Scientist: The target is a MarR family transcriptional regulator from Streptomyces, and the binder is an antibody Fv.
Target: MITPTKGIAPDRCLLAVGAQVLLQLDEPRSVSQTWARLKTWRAGHGHSSPVSFGWFVLALDVLYSMGAIELDQDILVARSMHAAPLER
Starting binder: VH: QVQLPESGPRLVKPSETLSLTCSVSGESISKAFTLWTWIRQHPGKGLEWIGNIDSEGSTDYSPSLKTRLTISIDTSKNQFYLRLNSATAADTAVYYCARQELALRRYGFAGALMDVWGQGTTVTVSS VL: DIVMTQSPLSLPVTPGEPASISCRSSQSLLASNGYNLLDWYLQKPGQSPQLLIYLASNRFSGVPDRFSGSGSGTYFTLKISRVEAEDVGVYYCMQSYQDPDTFGQGTKVEIK

A model of the two together, with the target as the first chain:
């Protein structure tokens, strides 16, 4: 099925997917739990276009390279990108 | 070493359900960073992705098969399963299970790879 | 679905000589971080597929260095610098950029 061009780019952009992943990390979670939550979250919020596992992995890579997440064994943890005094 | 033998009936009648089992040996099916995957290969043709399941039971299905397809997992038996309802001759194929594993590097993620495949089992749908 | 097109479909080779297989996708597989979601598999006669190359250019563990992958966007190449008898089989490219994952139709490499 050909999806509309306007809806495809925002839903499948690595930056957009990465932001959605961060929403799933309100607390530390395994990679598998994060993936499952992302899929459910997207379905429930009008993001009906499927995100492949390969996109999810690349989104994790982007977030990791930016310092936005850490991987402790199999647990993903959202991080501030610096030790800022305003860390909330 | 990890192995993924497929099993199930080799002959399925039209309109019946095609059911296969993939038995995971050499590691736990609950392993983190892993999708357990079904792929098929039609006679004289290439490979077709069917769908996958993680250890939490979350599935992704090929859109062309989704209405007939169920993939399930039983972590206590270290197995995952394929059910394809309303079989037709077009479902005749060699069926493979595969492990899709997140490859990690010391500084980040490297990719998601189908690095282990079963030996394949031929299923024929015929009267 | 993203259509993956391989060329050639049949590739007779002489051992010791190089071989090259191309794979073209109906849309770009290049993600914004610079990775291409394109993998290569080999299915030897009577065996199941095995992973050779991931993310267009990375050799999987245990794959000999005579195998190399290159390309970006919509066009990718697998090269074997010096073909050996054990390299015969059907080579597949696969994209994981968009569900469903899709494979090329395969390239049969055989000794002539």
């Amino acid at each position: 099925m050909i999806t509309p061009t306007k809806g495809i780019a925002p839903d499948r952009c690595l930056l957009a997917v990465g932001a959605q992943v961060l929403l799933q990390l309100d607390e530390p979670r395994s990679v598998s739990q994060t993936w499952a939550r992302l899929k459910t979250w997207r379905a429930g919020h009008g993001h009906s276009s499927p995100v492949s596992f390969g996109w999810f992995v690349l989104a994790l890579d982007v977030l990791y390279s930016m310092g936005a997440i850490e991987l402790d064994q199999d647990i993903l943890v959202a991080r501030s990108m610096h030790a800022a005094p305003l860390e909330r | 070493q990890v192995q993924l033998p497929e099993s199930g009936p080799r002959l399925v009648k039209p309109s019946e359900t095609l059911s296969l089992t993939c038995s995971v040996s050499g590691e736990s099916i609950s392993k983190a960073f892993t999708l357990w995957t079904w792929i098929r290969q039609h006679p004289g043709k290439g490979l077709e992705w069917i769908g996958n399941i993680d250890s939490e039971g979350s599935t992704d299905y090929s859109p062309s098969l989704k209405t007939r397809l169920t993939i399930s997992i039983d972590t206590s038996k270290n197995q995952f399963y394929l059910r394809l309802n309303s079989a037709t001759a077009a479902d005749t194929a060699v069926y493979y299970c595969a492990r899709q594993e997140l490859a990690l590097r010391r500084y980040g993620f490297a990719g998601a790879l189908m690095d282990v495949w079963g030996q394949g089992t031929t299923v024929t749908v015929s009267s | 679905d993203i259509v993956m097109t391989q060329s050639p479909l049949s590739l007779p080779v002489t051992p010791g000589e190089p071989a090259s297989i191309s794979c073209r996708s109906s849309q770009s597989l290049l993600a914004s971080n610079g990775y291409n979601l394109l993998d290569w598999y080999l299915q030897k006669p009577g065996q199941s597929p095995q992973l050779l190359i991931y993310l267009a250019s990375n050799r999987f563990s245990g794959v000999p260095d005579r195998f190399s992958g290159s390309g970006s966007g919509t066009y990718f190449t697998l090269k074997i610098s010096r073909v050996e008898a054990e390299d015969v089989g059907v080579y597949y490219c696969m994209q994981s950029y968009q569900d469903p994952d899709t494979f090329g139709q395969g390239t049969k490499v055989e000794i002539k």
Every structure and outcome here is computed: what we discuss is a predicted shift in binding, not one measured in the lab.

Scientist: What's the verdict on H:L104I/H:Y107H, both in CDR-H3?

Colleague: Favourable: predicted binding improves, so both are carried forward. The starting design has no confident modelled pose, so the old contacts are unknown. In the new model, H:I104 rests against the target's L71, and H:H107 makes only light contact with the target's D61 and Y64. Prefixes mark binder residues, numbered sequentially along each chain; from here on, a residue without a prefix is the target's. A greasy isoleucine plausibly suits L71, but the two substitutions came together and can't be separated.

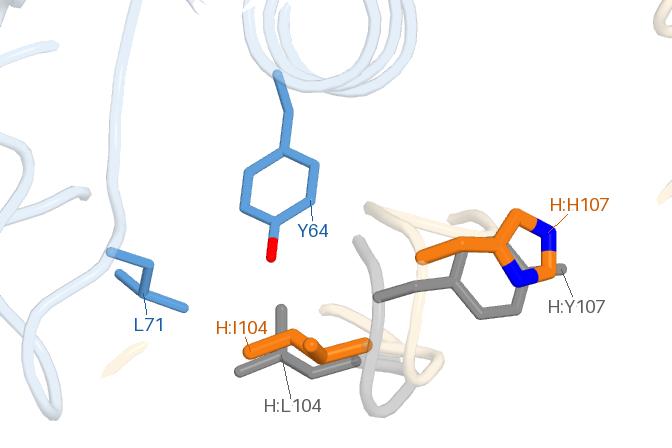
Close-up of H:L104I/H:Y107H near target residues Y64 and L71, with the old side chains gray, the new ones orange and the target's residues blue. Here and below, any dashes link polar atoms that lie close in one sampled model; the text goes by what most predictions agree on, which may be fewer bonds.

Scientist: Would the H:L35F/H:F109Y/L:Y35H variant bind the target weaker than the parent sequence, or stronger?

Colleague: Much weaker, most likely, by prediction; the parent sequence stays. There, H:L35 in CDR-H1 sits against F53, and L:Y35 in CDR-L1 against L58. H:F109 in CDR-H3 covers L60, D61, Y64 and L71, and its backbone hydrogen-bonds to D61. The variant has no reliable modelled pose, so its contacts can't be compared. Perhaps the added polarity of tyrosine and histidine suits these largely greasy surroundings poorly, but any of the three could be responsible.

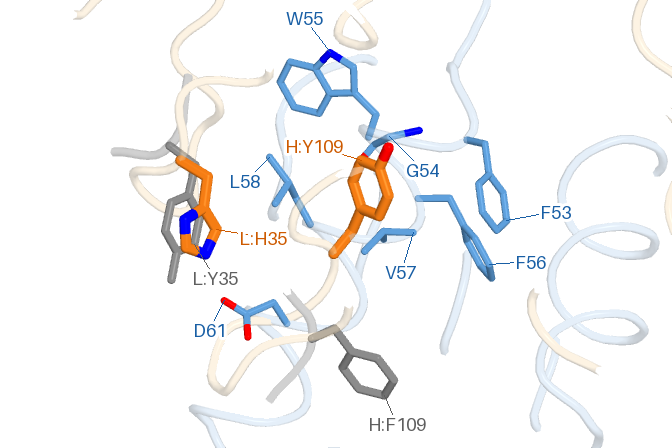
Close-up of H:F109Y and L:Y35H, laid onto the earlier design's pose, with target residues F53, G54, W55, F56, V57, L58 and D61.

Scientist: I wonder if you could help me understand the effect of H:D54N, in CDR-H2, on how well the binder recognises the target.

Colleague: Predicted recognition improves, and H:N54 joins the parent sequence. The old aspartate only brushes S32, W35 and A36, whereas the asparagine side chain hydrogen-bonds to the backbone of S32. Nearby, the backbone of H:A32 now hydrogen-bonds to S32 and H:E56 leans on it. On the light chain, L:Y97 loses a backbone hydrogen bond to W55 and L:Q98 loses one to R12. This substitution stands alone, so the gain is its own; a neutral amide probably suits this polar spot better than a charge.

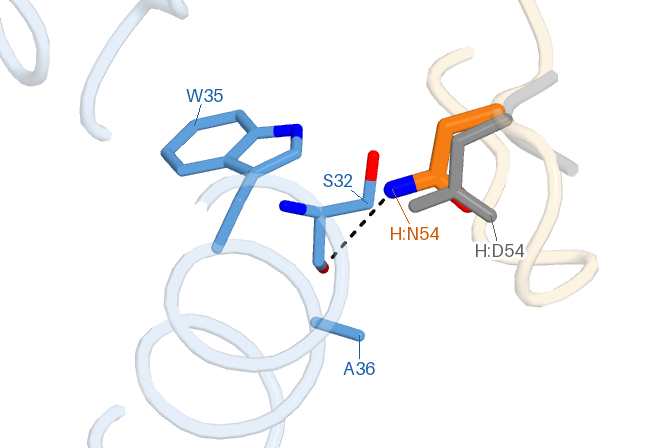
Close-up of H:D54N with target residues S32, W35 and A36.

Scientist: What's the verdict on H:H107Q/H:G108V/H:F109H/L:Y35F?

Colleague: Unfavourable, with far weaker predicted binding, so none is kept. In the parent sequence, H:H107 and H:G108 only graze D61 and Y64. H:F109 fills its place among L60, D61, Y64 and L71, and L:Y35 covers L58. Once more the variant has no dependable pose. Putting a more polar histidine beside L60 and L71 is a plausible cause, but the other three substitutions can't be cleared.

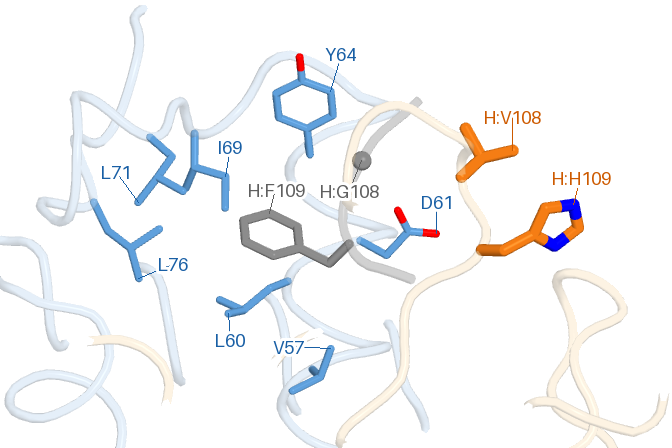
Close-up of H:G108V and H:F109H, laid onto the earlier design's pose, with target residues V57, L60, D61, Y64, I69, L71 and L76.

Scientist: Would the H:F33L/H:G111P variant bind the target weaker than the parent sequence, or stronger?

Colleague: Much weaker, most likely, according to the model, and the parent sequence is unchanged. H:F33, in CDR-H1, lies against V31, L71 and D74; leucine keeps V31 and D74 but loses L71. In CDR-H3, H:G111 has slight contact with V57, while proline settles on L58. On the light chain, L:N33 trades its contact with L14 for a hydrogen bond to D61, and L:L37 leaves G54. Leucine's smaller, non-aromatic side chain may cover less, yet these contacts don't fully explain so large a drop.

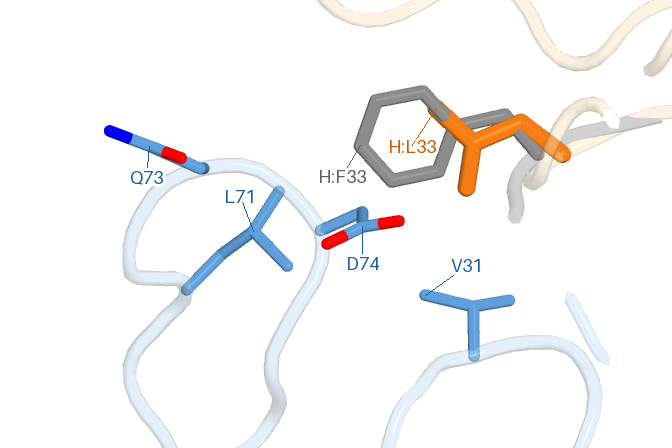
Close-up of H:F33L with target residues V31, L71, Q73 and D74.

Scientist: I wonder if you could help me understand the effect of L:Y97E, in CDR-L3, on how well the binder recognises the target.

Colleague: Predicted recognition suffers, so the tyrosine stays. It spreads over I8, R12 and W55, and its backbone hydrogen-bonds to R12 and S52. The glutamate touches only W55, which it also hydrogen-bonds. Losing the broad aromatic ring is the likely cost, and the new negative charge forms no modelled salt bridge with R12 to make up for it.

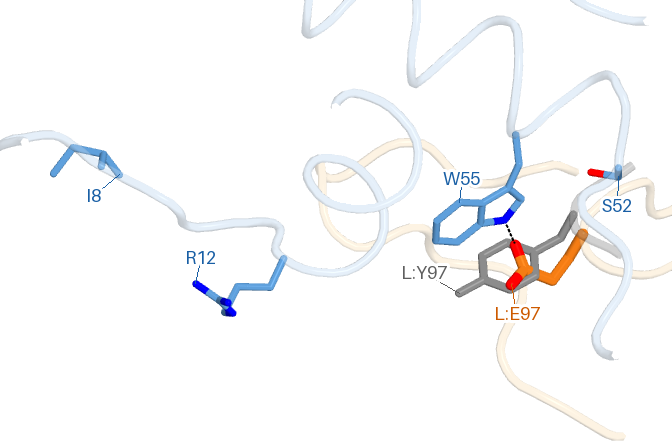
Close-up of L:Y97E with target residues I8, R12, S52 and W55.

Scientist: What's the verdict on H:A32S/H:S55V/L:S32D/L:Q98S?

Colleague: Favourable: predicted binding improves, and all four are carried forward. In CDR-H1, H:S32 keeps the backbone pairing with the target's own S32 and adds side-chain hydrogen bonds to the backbone of V31 and S32. In CDR-L1, L:D32 goes from grazing L14 to contacting C13 and L14, with a hydrogen bond to L14's backbone. H:V55 still only skims S32, and L:S98 keeps light contact with S52 but not R12. H:E56 gains a hydrogen bond to S32 and contact with A36, while L:A31 leaves W55. The new polar groups plausibly help, though the credit is shared.

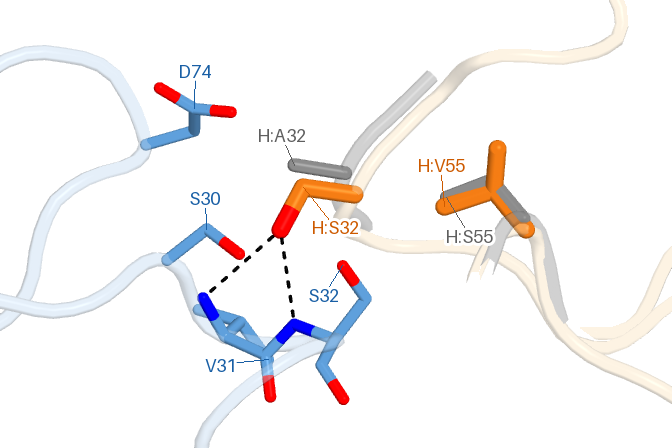
Close-up of H:A32S and H:S55V with target residues S30, V31, S32 and D74.

Scientist: Would the H:E56S/H:R105D/H:F109I variant bind the target weaker than the parent sequence, or stronger?

Colleague: Much weaker, most likely, by prediction, and nothing is kept. In the parent sequence, H:E56 hydrogen-bonds to S32 and touches Q33 and A36, H:R105 forms a salt bridge with D61, and H:F109 holds its greasy contacts. The variant has no trustworthy pose. H:R105D would set a negative charge against the negative D61, a likely problem, but the three changes can't be told apart.

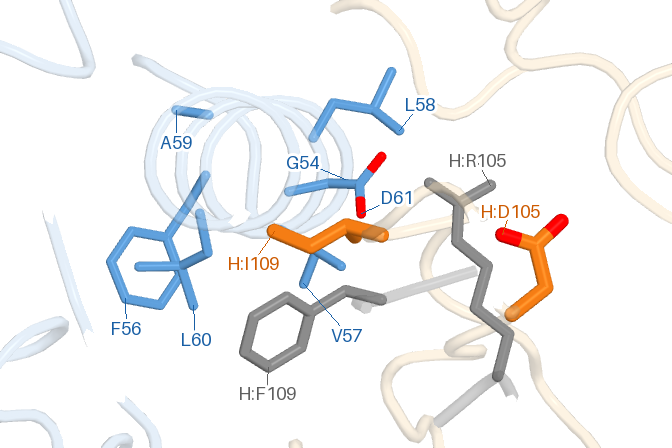
Close-up of H:R105D and H:F109I, laid onto the earlier design's pose, with target residues G54, F56, V57, L58, A59, L60 and D61.

Scientist: I wonder if you could help me understand the effect of H:D60E/L:D32E on how well the binder recognises the target.

Colleague: Predicted recognition suffers, and both aspartates stay. H:D60, in CDR-H2, forms a salt bridge with K39; the glutamate rests on W35 instead. L:D32 loses its hydrogen bond to L14's backbone and its contact with C13, keeping only L14. The charge is the same in both cases, so the extra length is probably what fits badly, though the two share the blame.

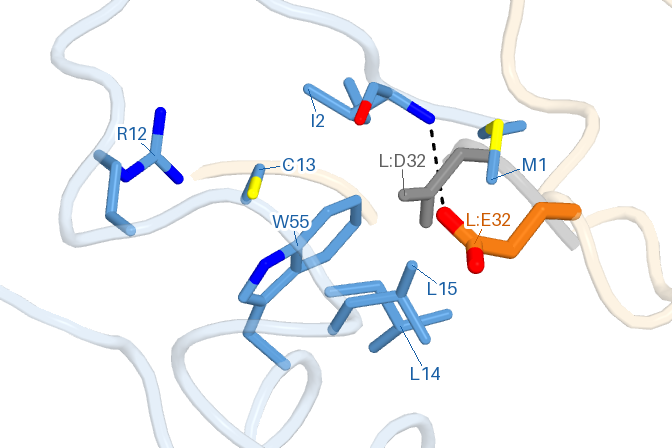
Close-up of L:D32E with target residues M1, I2, R12, C13, L14, L15 and W55.

Scientist: What's the verdict on H:S32Y/H:L102V/L:L37E?

Colleague: Unfavourable, with weaker predicted binding, so the parent sequence holds. H:Y32 keeps its backbone hydrogen bonds to S32 but loses the serine side chain's bonds to V31 and S32, touching S30 and D74 instead. H:V102, in CDR-H3, keeps V57 and adds F53. L:E37 retains G54 and L58 but loses W55. H:E56 also gives up its hydrogen bond to S32 and its contact with A36. A charge in L:L37's greasy setting is a plausible fault, as is the bulky H:Y32; the step can't say which.

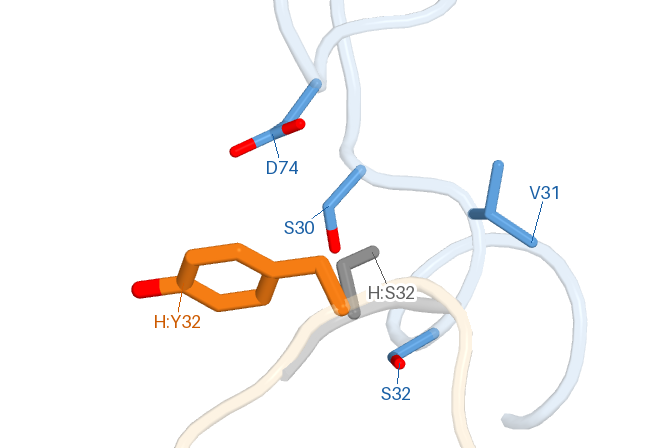
Close-up of H:S32Y with target residues S30, V31, S32 and D74.

Scientist: Would the H:K31N/H:A110D/L:D99E variant bind the target weaker than the parent sequence, or stronger?

Colleague: Stronger, most likely, by prediction, and all three are carried forward. H:31 and H:110 have no steady contact with the target before or after. In CDR-L3, L:D99 touches S52, and the glutamate reaches P50 as well. Its extra length may help, but that is a small change, and the contacts leave much of the gain unexplained.

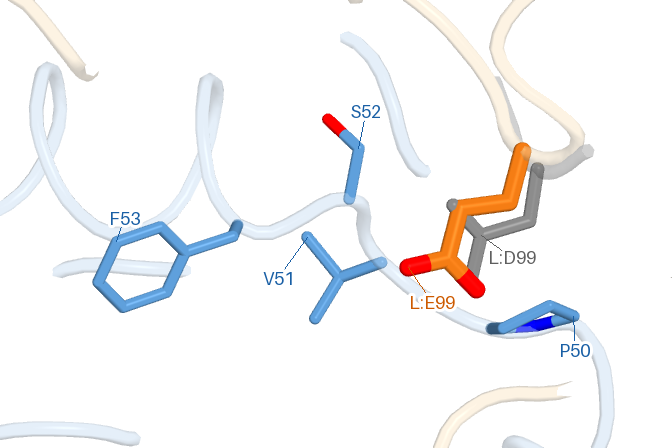
Close-up of L:D99E with target residues P50, V51, S52 and F53.

Scientist: I wonder if you could help me understand the effect of L:S96T, in CDR-L3, on how well the binder recognises the target.

Colleague: Predicted recognition looks essentially the same, so the serine stays. This residue's backbone hydrogen-bonds to S52 with either side chain. Since the contact comes from the backbone, one extra methyl group probably matters little.

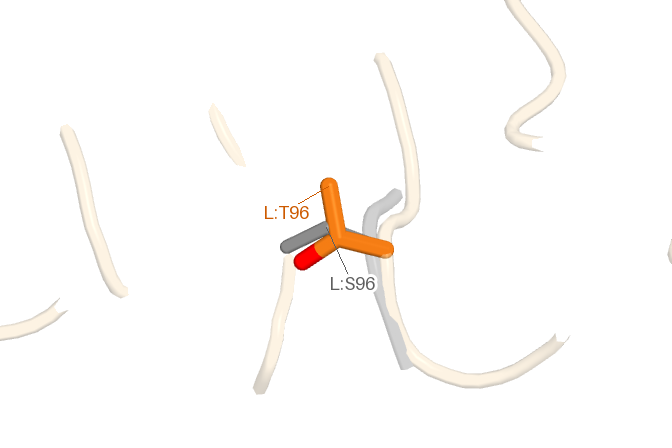
Close-up of L:S96T, with no target residue close enough to be drawn.

Scientist: What's the verdict on H:L35V/H:E101V?

Colleague: Favourable: predicted binding improves, and both valines enter the parent sequence. H:V35 still rests against F53, as leucine did, and H:101 has no steady target contact either way. H:Q100 gains contact with F53, while L:Y97 loses its backbone hydrogen bond to S52. These contacts don't clearly explain the gain, and the two substitutions can't be separated.

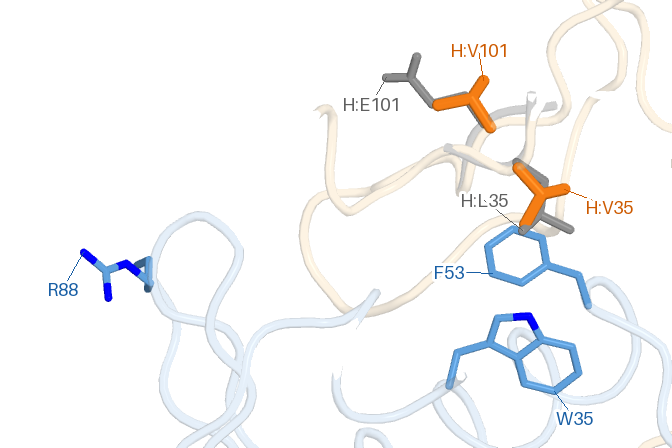
Close-up of H:L35V/H:E101V with target residues W35, F53 and R88.

Scientist: Would the H:D60E/H:R105P/L:A31L variant bind the target weaker than the parent sequence, or stronger?

Colleague: Weaker, most likely, the model says, and none is kept. H:E60 still touches K39, and W35 too, but the salt bridge is gone. H:P105 loses the other salt bridge, to D61, and has no steady contact. L:L31 does extend from W55 to L14 and L58, and L:Y97 gains a backbone hydrogen bond to W55, while L:D32 leaves I8. Losing two charge pairs probably outweighs the added greasy contact.

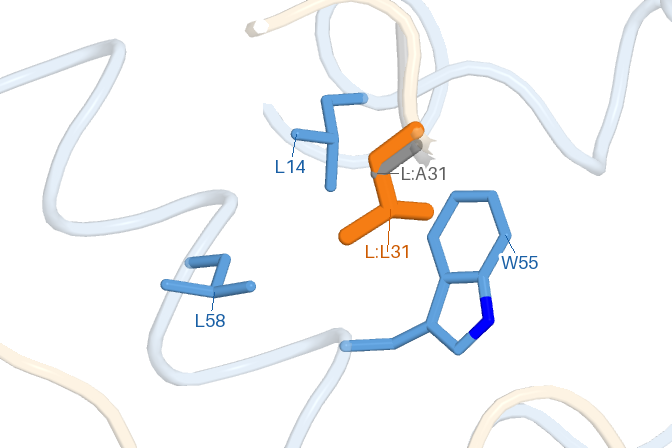
Close-up of L:A31L with target residues L14, W55 and L58.

Scientist: I wonder if you could help me understand the effect of H:E56H, in CDR-H2, on how well the binder recognises the target.

Colleague: Predicted recognition suffers, and the glutamate stays. Histidine keeps the hydrogen bond to S32 and the contacts with S32 and Q33, and adds a hydrogen bond to Q33's backbone, but it loses A36. Elsewhere, L:E99 gains P50 and L:D32 loses I8. The contacts are close to balanced, so they don't really explain the decline.

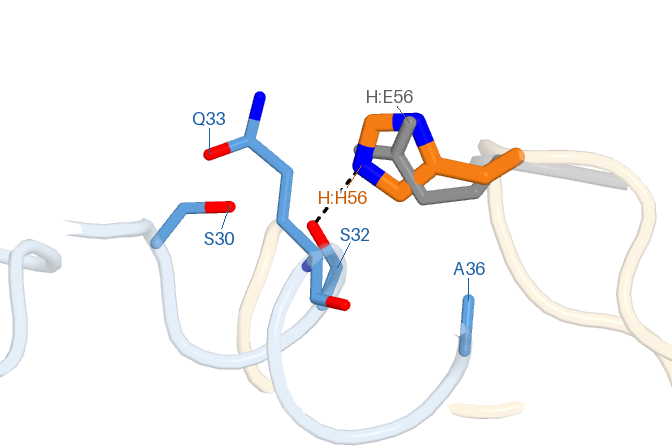
Close-up of H:E56H with target residues S30, S32, Q33 and A36.

Scientist: Which sequence is the overall best, then?

Colleague: The one that took in H:L35V/H:E101V, on top of every substitution carried forward before it. It is predicted to bind far better than the starting design, and its modelled interface is confident.
Final binder: VH: QVQLPESGPRLVKPSETLSLTCSVSGESISNSFTVWTWIRQHPGKGLEWIGNINVEGSTDYSPSLKTRLTISIDTSKNQFYLRLNSATAADTAVYYCARQVLAIRRHGFDGALMDVWGQGTTVTVSS VL: DIVMTQSPLSLPVTPGEPASISCRSSQSLLADNGYNLLDWYLQKPGQSPQLLIYLASNRFSGVPDRFSGSGSGTYFTLKISRVEAEDVGVYYCMQSYSEPDTFGQGTKVEIK

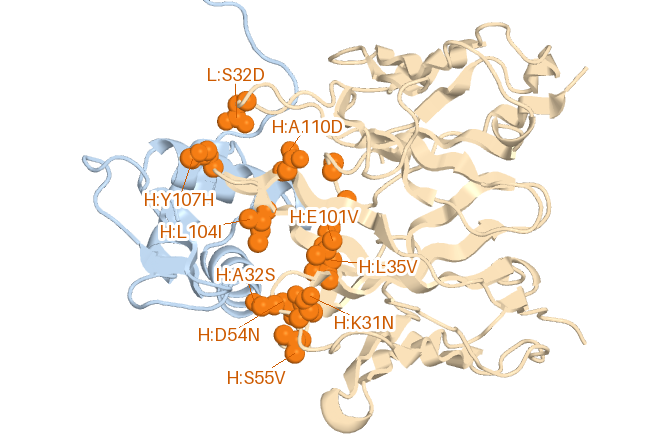
The whole final complex, with the target pale blue, the binder pale orange and the side chains that differ from the start shown as orange spheres.

Scientist: So what does this target want from a binder?

Colleague: The predictions favor a greasy centre ringed by well-placed polar and charged groups.

At the centre, H:F109 covers L60, Y64 and L71. Tyrosine, histidine and isoleucine there all appear in variants that fare far worse, though always with other changes. H:F33 also looks best left aromatic, with the same caveat. Keep H:I104 by L71, H:L102 by V57, and L:L37 by W55 and L58 greasy. At H:35, compact valine is favored beside F53.

Around S32, small polar side chains do well: H:N54, whose benefit is isolated, and H:S32. H:E56 is better than histidine, for reasons the contacts don't show.

For charge, match H:D60 to K39 and H:R105 to D61. Glutamate at H:60 loses the salt bridge both times it appears, and both variants are predicted weaker. L:D32 likewise seems to prefer aspartate's length. L:Y97 should keep its broad ring over R12 and W55; glutamate alone weakens predicted binding. L:S96 tolerates threonine.

What to avoid, then, is polarity in the greasy centre, a negative charge facing D61, and the assumption that a longer side chain with the same charge will fit.